The target, a bacterial antibiotic biosynthesis monooxygenase: MIARHWRGWTTPENADAYESLLLTHILPGIEKIEGHCGGYLLRKDEPSEVEFIVLNLFDSLDAVKRFAGPDYSVALFEPEALALLSRVETAASHYEVRRAGSSDPDGK

The starting binder, an antibody Fv: VH: QITLKESGPTLVKPTQTLTLTCTFSGFPLVNSGALISWIRQPPGKALEWLALIGSFGAISNNPSLKSRLTVTKDTSKNQVVLTMTNMDPVDTATYYCAREGGFSEDVYWGQGTLVTVSS VL: DIQMTQSPSSLSTSVGDRVTITCRASQGITNLLAWYQQKPGKAPKLLIYEASKLASGVASRFSGSGSGTDFTFTISSLQPEDVATYFCQQLSLKEWTFGQGTKLEIK

Backbone model:
């Protein structure tokens, strides 16, 4: 299982719009990729900027490549995300998952 | 097949307000992440970006024209509307709407509409 | 406000020659740059995206390079059908602006 980690930042004014874009459009699209196993959207509000972390779990590197293409470390952006974000990581980081938590009551 | 088409007046008098409509098909604006820009090009001159609007509330206007520009959307009609106030002969240009691709090659332009500003 | 300075403003050269056009951004834009070809009476056509990636169906003689503030567009061997005006566009996270264009002619 592979975790794909990416970070981006908005101004406080754009944060809710960007979160809505993620929840309504971007993440549902990623969740449809064969081999997608779950994920987290994390948000940290600071006075001058809001940090978002997107963590997506895939069953294999091939599943990551189905989403991100052969150059899978390059971050992908919906066009409106570019207009809402103030700062981005241009690369996503990939981790081998060594243990997934089991406290989720719907977890299998 | 994604298409965009500009519509509106082709002749406007100085001081009048220009209203242009971009009608598009092949993608919805509602919750799509789509981003529509307005760009103009005076005859024989450079492209000038005017404004953009997105489905989740992104709006940006060219700072040098910001007081004159309003961009709005009607998601149920797949339309984006540009309003530009106090038109002047120097605003004579071909006006385009485009769906922006961002980091992708999926960029789509309308055919453009020539707007002439003269008395 | 990010400005794009494109050079040269016009260029006349021979079929088969190597053509180089540059764009300089007033601020760092990383790889958020596109190159367009525009023929008279037509909307611009995307050639290069992400500074260096060739769009589908575009001939391999076209290429782009650069990052940050300095970007280069190259035609390795000029063909007669390449007569056009070429524009860079920055796609930064705030504003999108075009270079002023380079008119390319043969001879």
């Amino acid at each position: 299982m592979i975790a794909r980690h990416w970070r981006g930042w908005t101004t406080p004014e754009n944060a809710d719009a960007y979160e809505s874009l993620l929840l309504t459009h971007i993440l549902p699209g990623i969740e449809k990729i064969e081999g997608h196993c779950g994920g987290y959207l994390l948000r940290k509000d600071e006075p001058s900027e809001v940090e978002f972390i997107v963590l997506n779990l895939f069953d294999s590197l091939d599943a990551v490549k189905r989403f991100a293409g052969p150059d899978y470390s390059v971050a992908l952006f919906e066009p409106e995300a570019l207009a809402l974000l103030s700062r981005v990581e241009t690369a996503a980081s990939h981790y081998e998952v060594r243990r997934a938590g089991s406290s989720d009551p719907d977890g299998k | 097949q994604i298409t965009l088409k500009e519509s509106g007046p082709t002749l406007v008098k100085p001081t009048q307000t220009l209203t242009l409509t971009c009608t598009f098909s092949g993608f919805p604006l509602v919750n799509s992440g789509a981003l529509i820009s307005w760009i103009r090009q005076p005859p024989g001159k450079a492209l000038e970006w005017l404004a953009l609007i997105g489905s989740f509330g992104a709006i940006s206007n060219n700072p040098s024209l910001k007081s004159r520009l309003t961009v709005t959307k009607d998601t149920s009609k797949n339309q984006v509307v540009l309003t530009m106030t106090n038109m002047d002969p120097v605003d004579t240009a071909t006006y385009y709407c485009a769906r922006e691709g961002g980091f992708s090659e999926d960029v789509y332009w309308g055919q453009g509409t020539l707007v002439t500003v003269s008395s | 406000d990010i400005q794009m300075t494109q050079s040269p403003s016009s260029l006349s050269t021979s079929v088969g020659d190597r053509v180089t056009i540059t764009c300089r951004a007033s601020q760092g834009i990383t790889n958020l740059l596109a190159w367009y070809q525009q023929k008279p009476g037509k909307a611009p056509k995307l050639l290069i995206y992400e500074a260096s990636k060739l769009a589908s169906g575009v001939a391999s003689r076209f290429s782009g390079s650069g990052s940050g503030t300095d970007f280069t567009f190259t035609i390795s061997s000029l063909q007669p059908e390449d007569v056009a005006t070429y524009f860079c566009q920055q796609l930064s996270l705030k504003e999108w602006t075009f270079g002023q264009g380079t008119k390319l002619e043969i001879k």

The site spanned two target helices, one carrying Thr24 and His25 and the other Pro79 through Leu84, along with a loop around Phe77 and a strand around Val88. Initially, CDR-H1 and CDR-H2 sat against the helices, CDR-H3 touched Phe77, and CDR-L3 reached the strand.

Binder residues carry H: or L: for the heavy or light chain, and target residues have no prefix. Numbering runs sequentially along each chain. All structures and outcomes here were computed, and none was tested experimentally.

## Step 1: H:Gly33Asn

With H:Gly33Asn in the starting binder, predicted binding fell sharply. This CDR-H1 glycine had lightly brushed Leu21, His25, Pro79 and Glu80, and the variant could not be placed reliably on the target. There was probably little room for a side chain between the helices. The starting design remained the parent, the best so far and the base for the next swap.

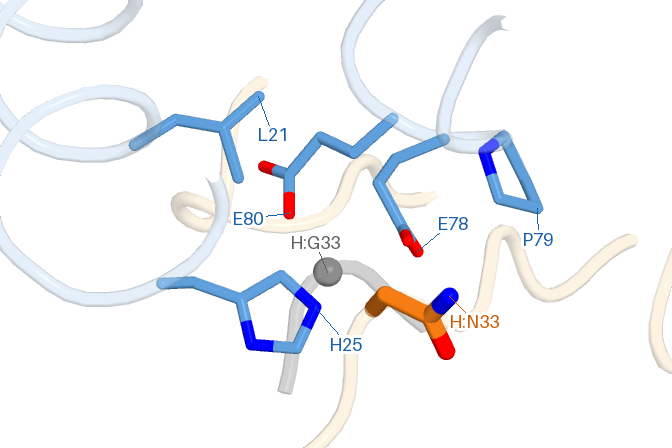
H:Gly33Asn overlaid on the parent's pose near Leu21, His25 and Glu80, with the old residue gray, the new one orange and target residues blue. These views use one predicted model apiece and draw its polar contacts as dashes; some don't hold up in repeat predictions, and the text doesn't count them.

## Step 2: H:Leu35Val/L:Ser92Gly

Compared with the parent, H:Leu35Val/L:Ser92Gly came out better in the prediction. In CDR-H1, valine kept leucine's packing on Pro79 and Glu80 but no longer reached Ala83. In CDR-L3, serine had grazed Leu82, while glycine made no consistent contact. The shorter valine may have fitted the helix more comfortably, though neither swap was tested alone. Both were carried forward.

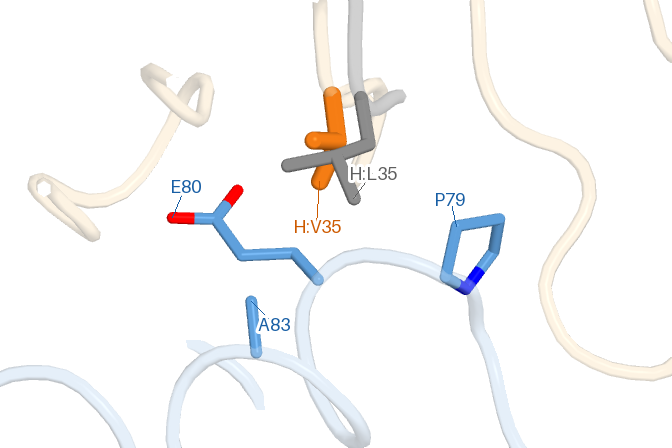
H:Leu35Val beside Pro79, Glu80 and Ala83.

## Step 3: H:Leu29Phe

Against the parent, H:Leu29Phe likely won on binding. Neither residue at this CDR-H1 position held a contact with the target, so the interface contacts did not explain the gain. The aromatic ring may have supported the loop from within the antibody. This variant became the parent.

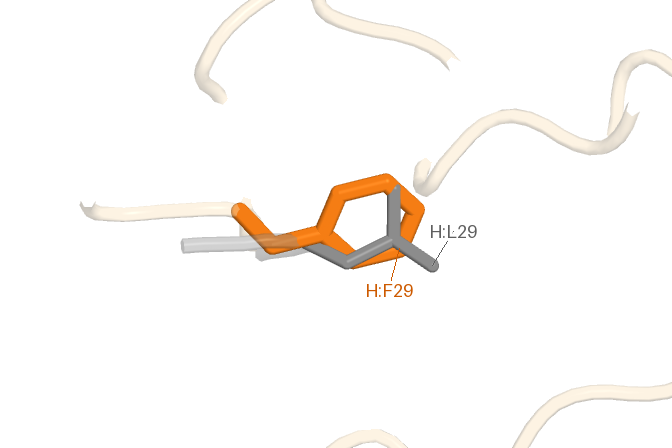
H:Leu29Phe, with no target residue near enough to draw.

## Step 4: H:Phe56Asp/L:Gly92Ile

Predicted affinity for H:Phe56Asp/L:Gly92Ile showed a steep decline from the parent. H:Phe56 in CDR-H2 had bridged the helices, packing against Ser20, Leu21, Thr24, His25 and Glu80, whereas L:Gly92 only skimmed Leu82. The variant had no dependable pose. Trading the ring for a negative charge beside Glu80 was a plausible cause, although isoleucine may have contributed. The pair was dropped.

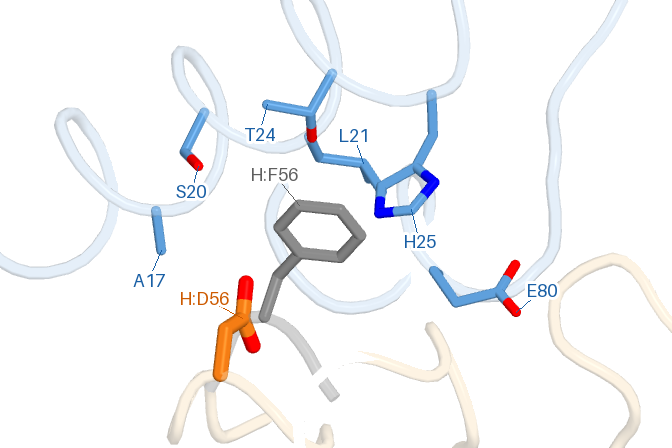
H:Phe56Asp among Ser20, Leu21, Thr24, His25 and Glu80.

## Step 5: H:Val35Leu/H:Val107Thr

Making H:Val35Leu/H:Val107Thr lowered predicted binding. Leucine rested on Pro79 and Glu80 just as valine had, and neither H:Val107 nor its replacement in CDR-H3 engaged the target. H:Phe103 even gained contact with Leu82. The loss was consistent with a preference for H:Val35, but the contacts offered no clear cause and the threonine could also have mattered. The parent stayed.

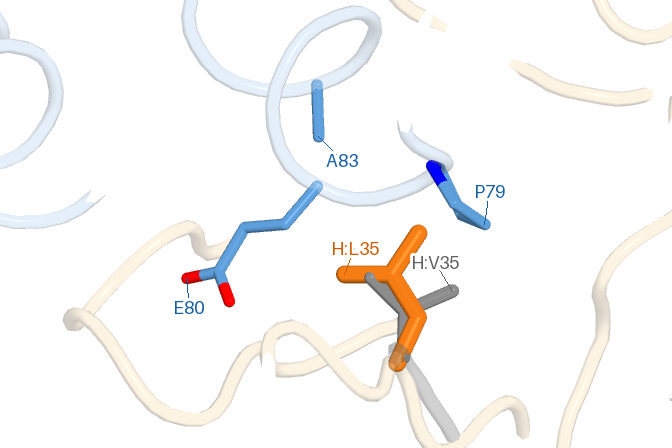
H:Val35Leu beside Pro79, Glu80 and Ala83.

## Step 6: H:Gly33Lys

Set beside the parent, H:Gly33Lys was computed to be far worse. Lysine formed a salt bridge with Glu78, but glycine's backbone-to-backbone hydrogen bond with Glu80 disappeared. H:Asn31 and H:Phe56 also came away from Thr24, and H:Ser32 lost its hydrogen bond to His25. Accommodating the long side chain apparently cost more than the charge pair returned, and the swap was discarded.

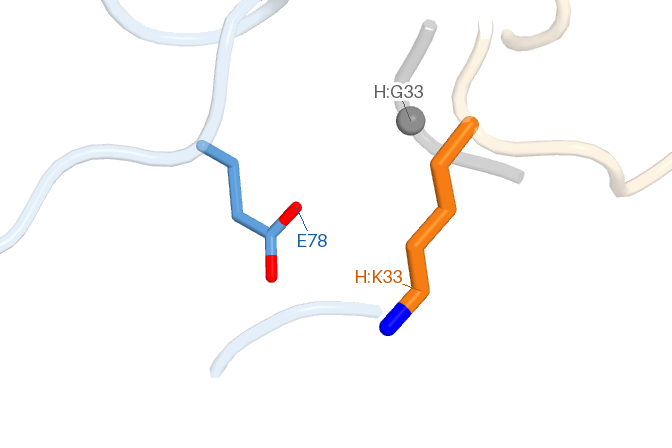
H:Gly33Lys near Glu78, with the parent overlaid on the new pose.

## Step 7: H:Ala58Met

H:Ala58Met likely lost to the parent on binding, by a wide margin. The CDR-H2 alanine had nestled against Glu80, Ala83 and Leu84 while making a backbone hydrogen bond to Glu80. Methionine gave no convincing pose, suggesting that it was too long for this close approach to the helix. Alanine stayed.

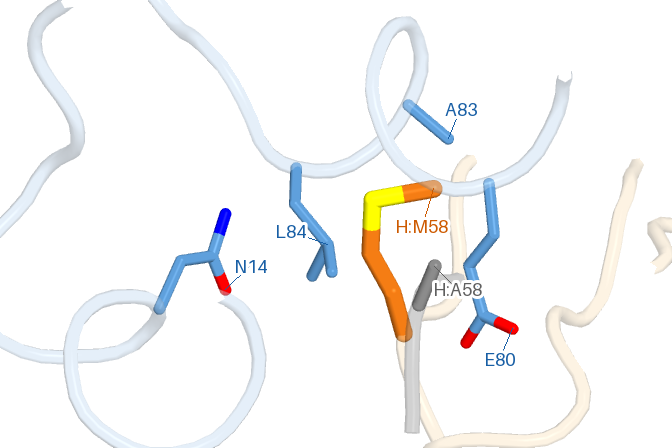
H:Ala58Met overlaid on the parent's pose near Asn14, Glu80, Ala83 and Leu84.

## Step 8: H:Ser104Phe/L:Gly92Tyr

The expected affinity of H:Ser104Phe/L:Gly92Tyr was an improvement over the parent. The CDR-H3 serine had made no lasting contact, but phenylalanine lay across Phe77, Glu78, Pro79 and Leu82. L:Tyr92 merely brushed Val88, where glycine had brushed Leu82. Elsewhere, H:Glu100 gained packing on Pro79 and L:Leu93 let go of Leu82.

Covering a largely hydrophobic patch with a ring seemed the likeliest benefit, though the tyrosine's share could not be separated. Both swaps joined the parent.

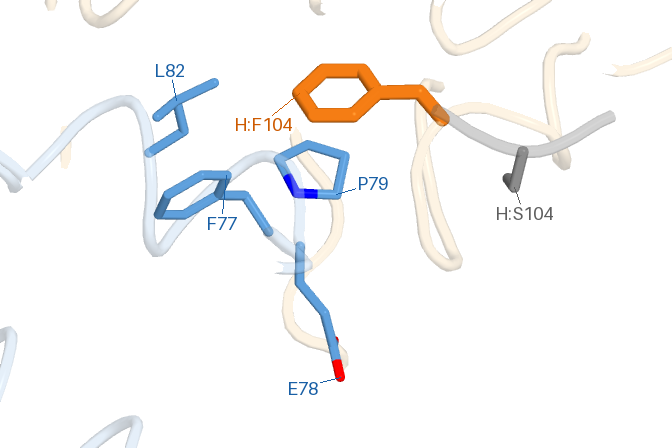
H:Ser104Phe beside Phe77, Glu78, Pro79 and Leu82.

## Step 9: H:Phe104Leu/L:Trp96Phe

With H:Phe104Leu/L:Trp96Phe, modelled binding went down. Leucine retained only Pro79 from the patch that phenylalanine had covered, and H:Phe103 lost Phe77. In CDR-L3, L:Trp96 had touched Pro79, while its replacement touched Leu82. L:Leu93 and L:Lys94 gained contacts around Leu82 and Ser86, but these apparently did not make up for shrinking the two large side chains. Neither swap was kept.

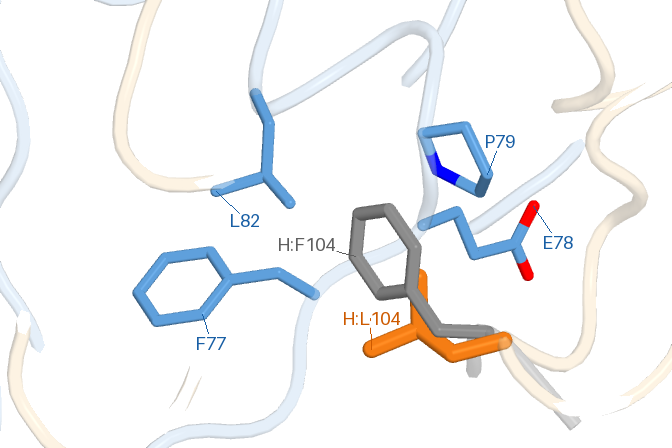
H:Phe104Leu beside Phe77, Glu78, Pro79 and Leu82.

## Step 10: H:Gly33Leu/H:Phe104His

Relative to the parent, H:Gly33Leu/H:Phe104His was predicted to be much worse. Leucine preserved the backbone bond with Glu80 and added packing on Leu21, His25, Ile26 and Glu78, yet H:Asn31 and H:Phe56 lost Thr24, as they had with lysine. The more polar histidine held only Pro79. Crowding in CDR-H1 and thinner coverage by CDR-H3 could both have hurt. The parent was retained.

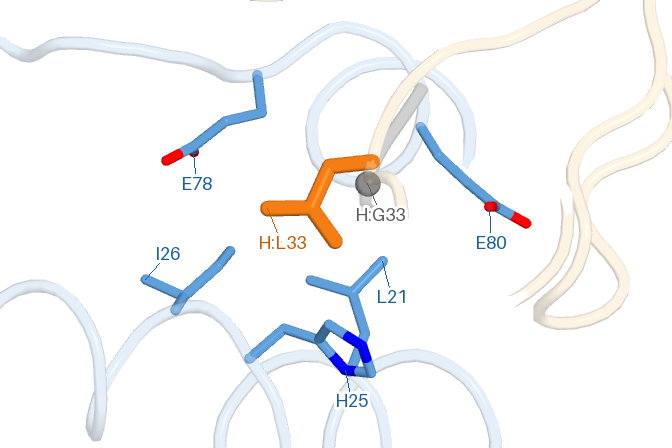
H:Gly33Leu among Leu21, His25, Ile26, Glu78 and Glu80.

## Step 11: L:Leu91Thr/L:Leu93Val

Against the parent, L:Leu91Thr/L:Leu93Val likely lost heavily on binding. Threonine grazed Leu82 much as L:Leu91 had, but valine gave up L:Leu93's hold on Leu85, Ser86 and Val88. CDR-H3 picked up contacts, including Phe67 and Gly29, while H:Asn31 lost Thr24 and His25 and H:Gly33 lost its bond with Glu80. Shortening these CDR-L3 side chains may have let the whole binder shift. Both leucines stayed.

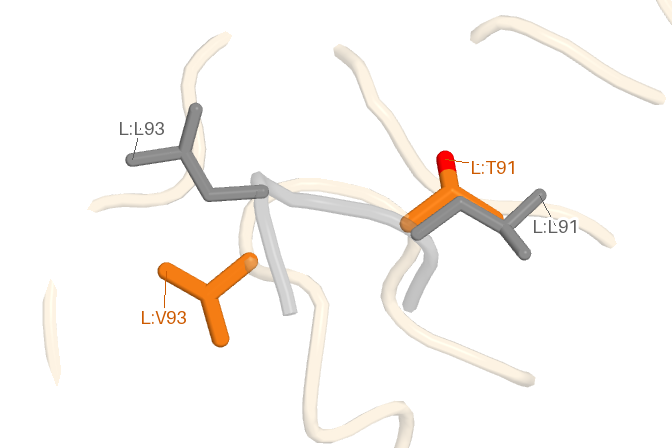
L:Leu91Thr/L:Leu93Val with the parent overlaid on the new pose and no target residue near enough to draw.

## Step 12: H:Ser55Arg

Computed affinity for H:Ser55Arg fell far below the parent's. The serine had made a backbone hydrogen bond to Glu80, as had its CDR-H2 neighbours, and the variant found no reliable pose. Arginine can pair with glutamate, but here its bulk probably disrupted the loop's close fit. The swap was dropped.

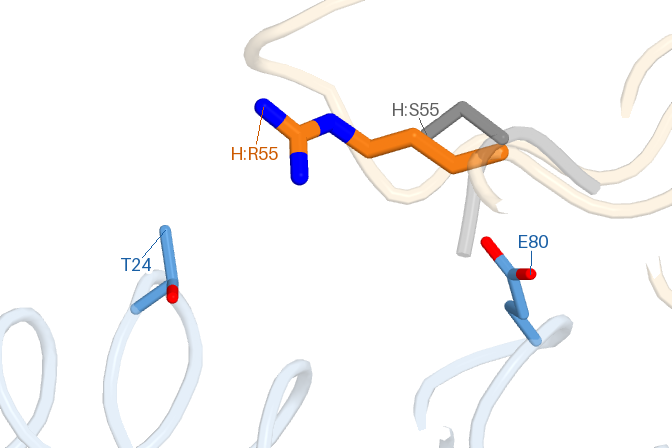
H:Ser55Arg overlaid on the parent's pose near Thr24 and Glu80.

## Step 13: H:Gly33Leu/H:Gly54Arg

Introducing H:Gly33Leu/H:Gly54Arg sent predicted binding sharply down. H:Gly33 had bonded to the Glu80 backbone, and H:Gly54 in CDR-H2 had just touched the same residue. With both enlarged, the binder's placement became uncertain. Crowding would fit the other H:Gly33 variants, though arginine's own effect remained unknown. Both glycines stayed.

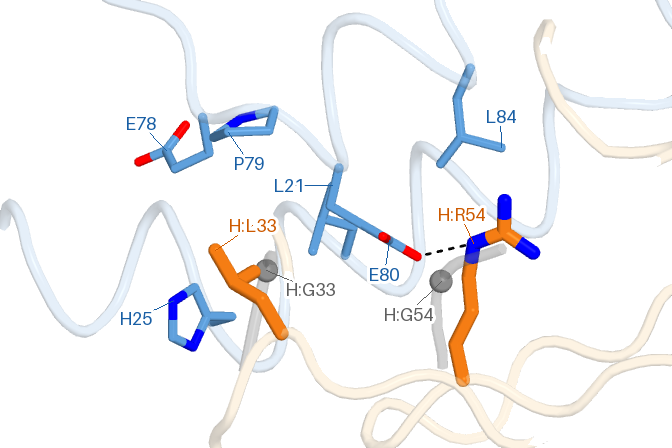
H:Gly33Leu/H:Gly54Arg near Leu21, His25, Glu78, Pro79, Glu80 and Leu84.

## Step 14: H:Gly101Ser

H:Gly101Ser and the parent came out roughly equivalent in the prediction. Glycine and serine both skimmed Pro79, suggesting that this CDR-H3 position had room for a small polar side chain but little use for it. The parent was unchanged.

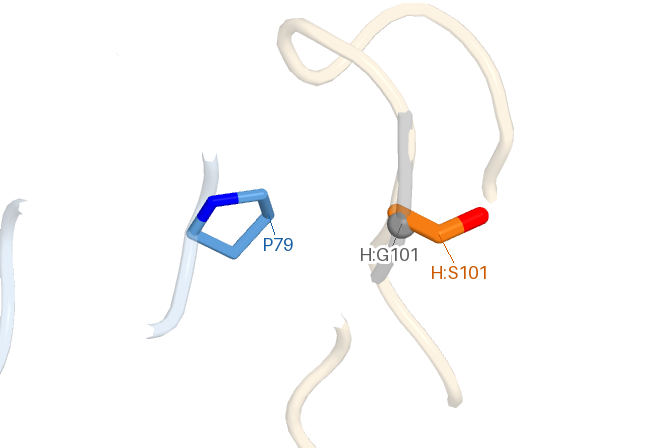
H:Gly101Ser beside Pro79.

## Step 15: H:Gly57Asn

Against the parent, H:Gly57Asn likely tied on binding. Both residues made the backbone hydrogen bond to Glu80. Asparagine can adopt some of the turn conformations that suit glycine, which may have preserved the shape of CDR-H2. The swap was not carried forward.

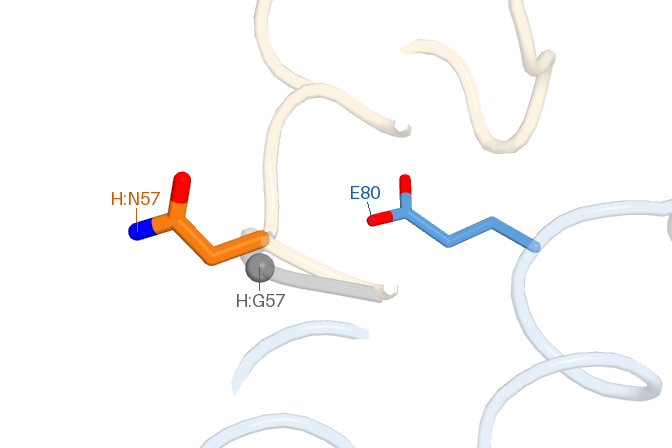
H:Gly57Asn beside Glu80.

## The final design and what the target favored

The best design overall came from step 8: VH: QITLKESGPTLVKPTQTLTLTCTFSGFPFVNSGAVISWIRQPPGKALEWLALIGSFGAISNNPSLKSRLTVTKDTSKNQVVLTMTNMDPVDTATYYCAREGGFFEDVYWGQGTLVTVSS VL: DIQMTQSPSSLSTSVGDRVTITCRASQGITNLLAWYQQKPGKAPKLLIYEASKLASGVASRFSGSGSGTDFTFTISSLQPEDVATYFCQQLYLKEWTFGQGTKLEIK

It differed from the start by H:Leu29Phe/H:Leu35Val/H:Ser104Phe/L:Ser92Tyr and was predicted to bind far better, with a confidently modelled interface.

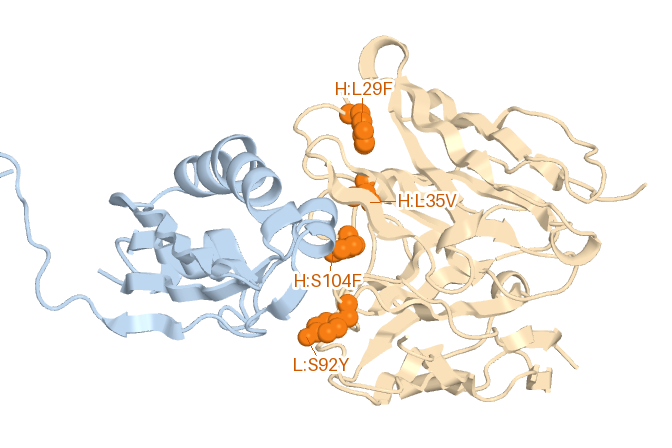
The final complex, with the target pale blue, the binder pale orange and side chains that differ from the start as orange spheres.

The predictions favored a close backbone fit around Glu80, with hydrogen bonds from H:Gly33 and from H:Ser55 through H:Ala58. Around that core they favored hydrophobic packing: aromatic H:Phe56 across the helices, aromatic H:Phe103 and H:Phe104 over the Phe77 region, compact H:Val35 and large L:Trp96 at Pro79, and L:Leu93 reaching the strand. Most of these packing preferences rested on paired swaps or contacts alone, so they were less certain. H:Phe29 helped by itself without a steady target contact, and H:Gly57Asn and H:Gly101Ser were tolerated.

The changes to avoid, by these predictions, were adding a bulky side chain at H:Gly33, H:Ser55 or H:Ala58 and, more tentatively, putting an acid at H:Phe56 or trimming the hydrophobic residues of CDR-H3 and CDR-L3. Even a new salt bridge was a poor trade when it came at the expense of the fit against Thr24, His25 and Glu80.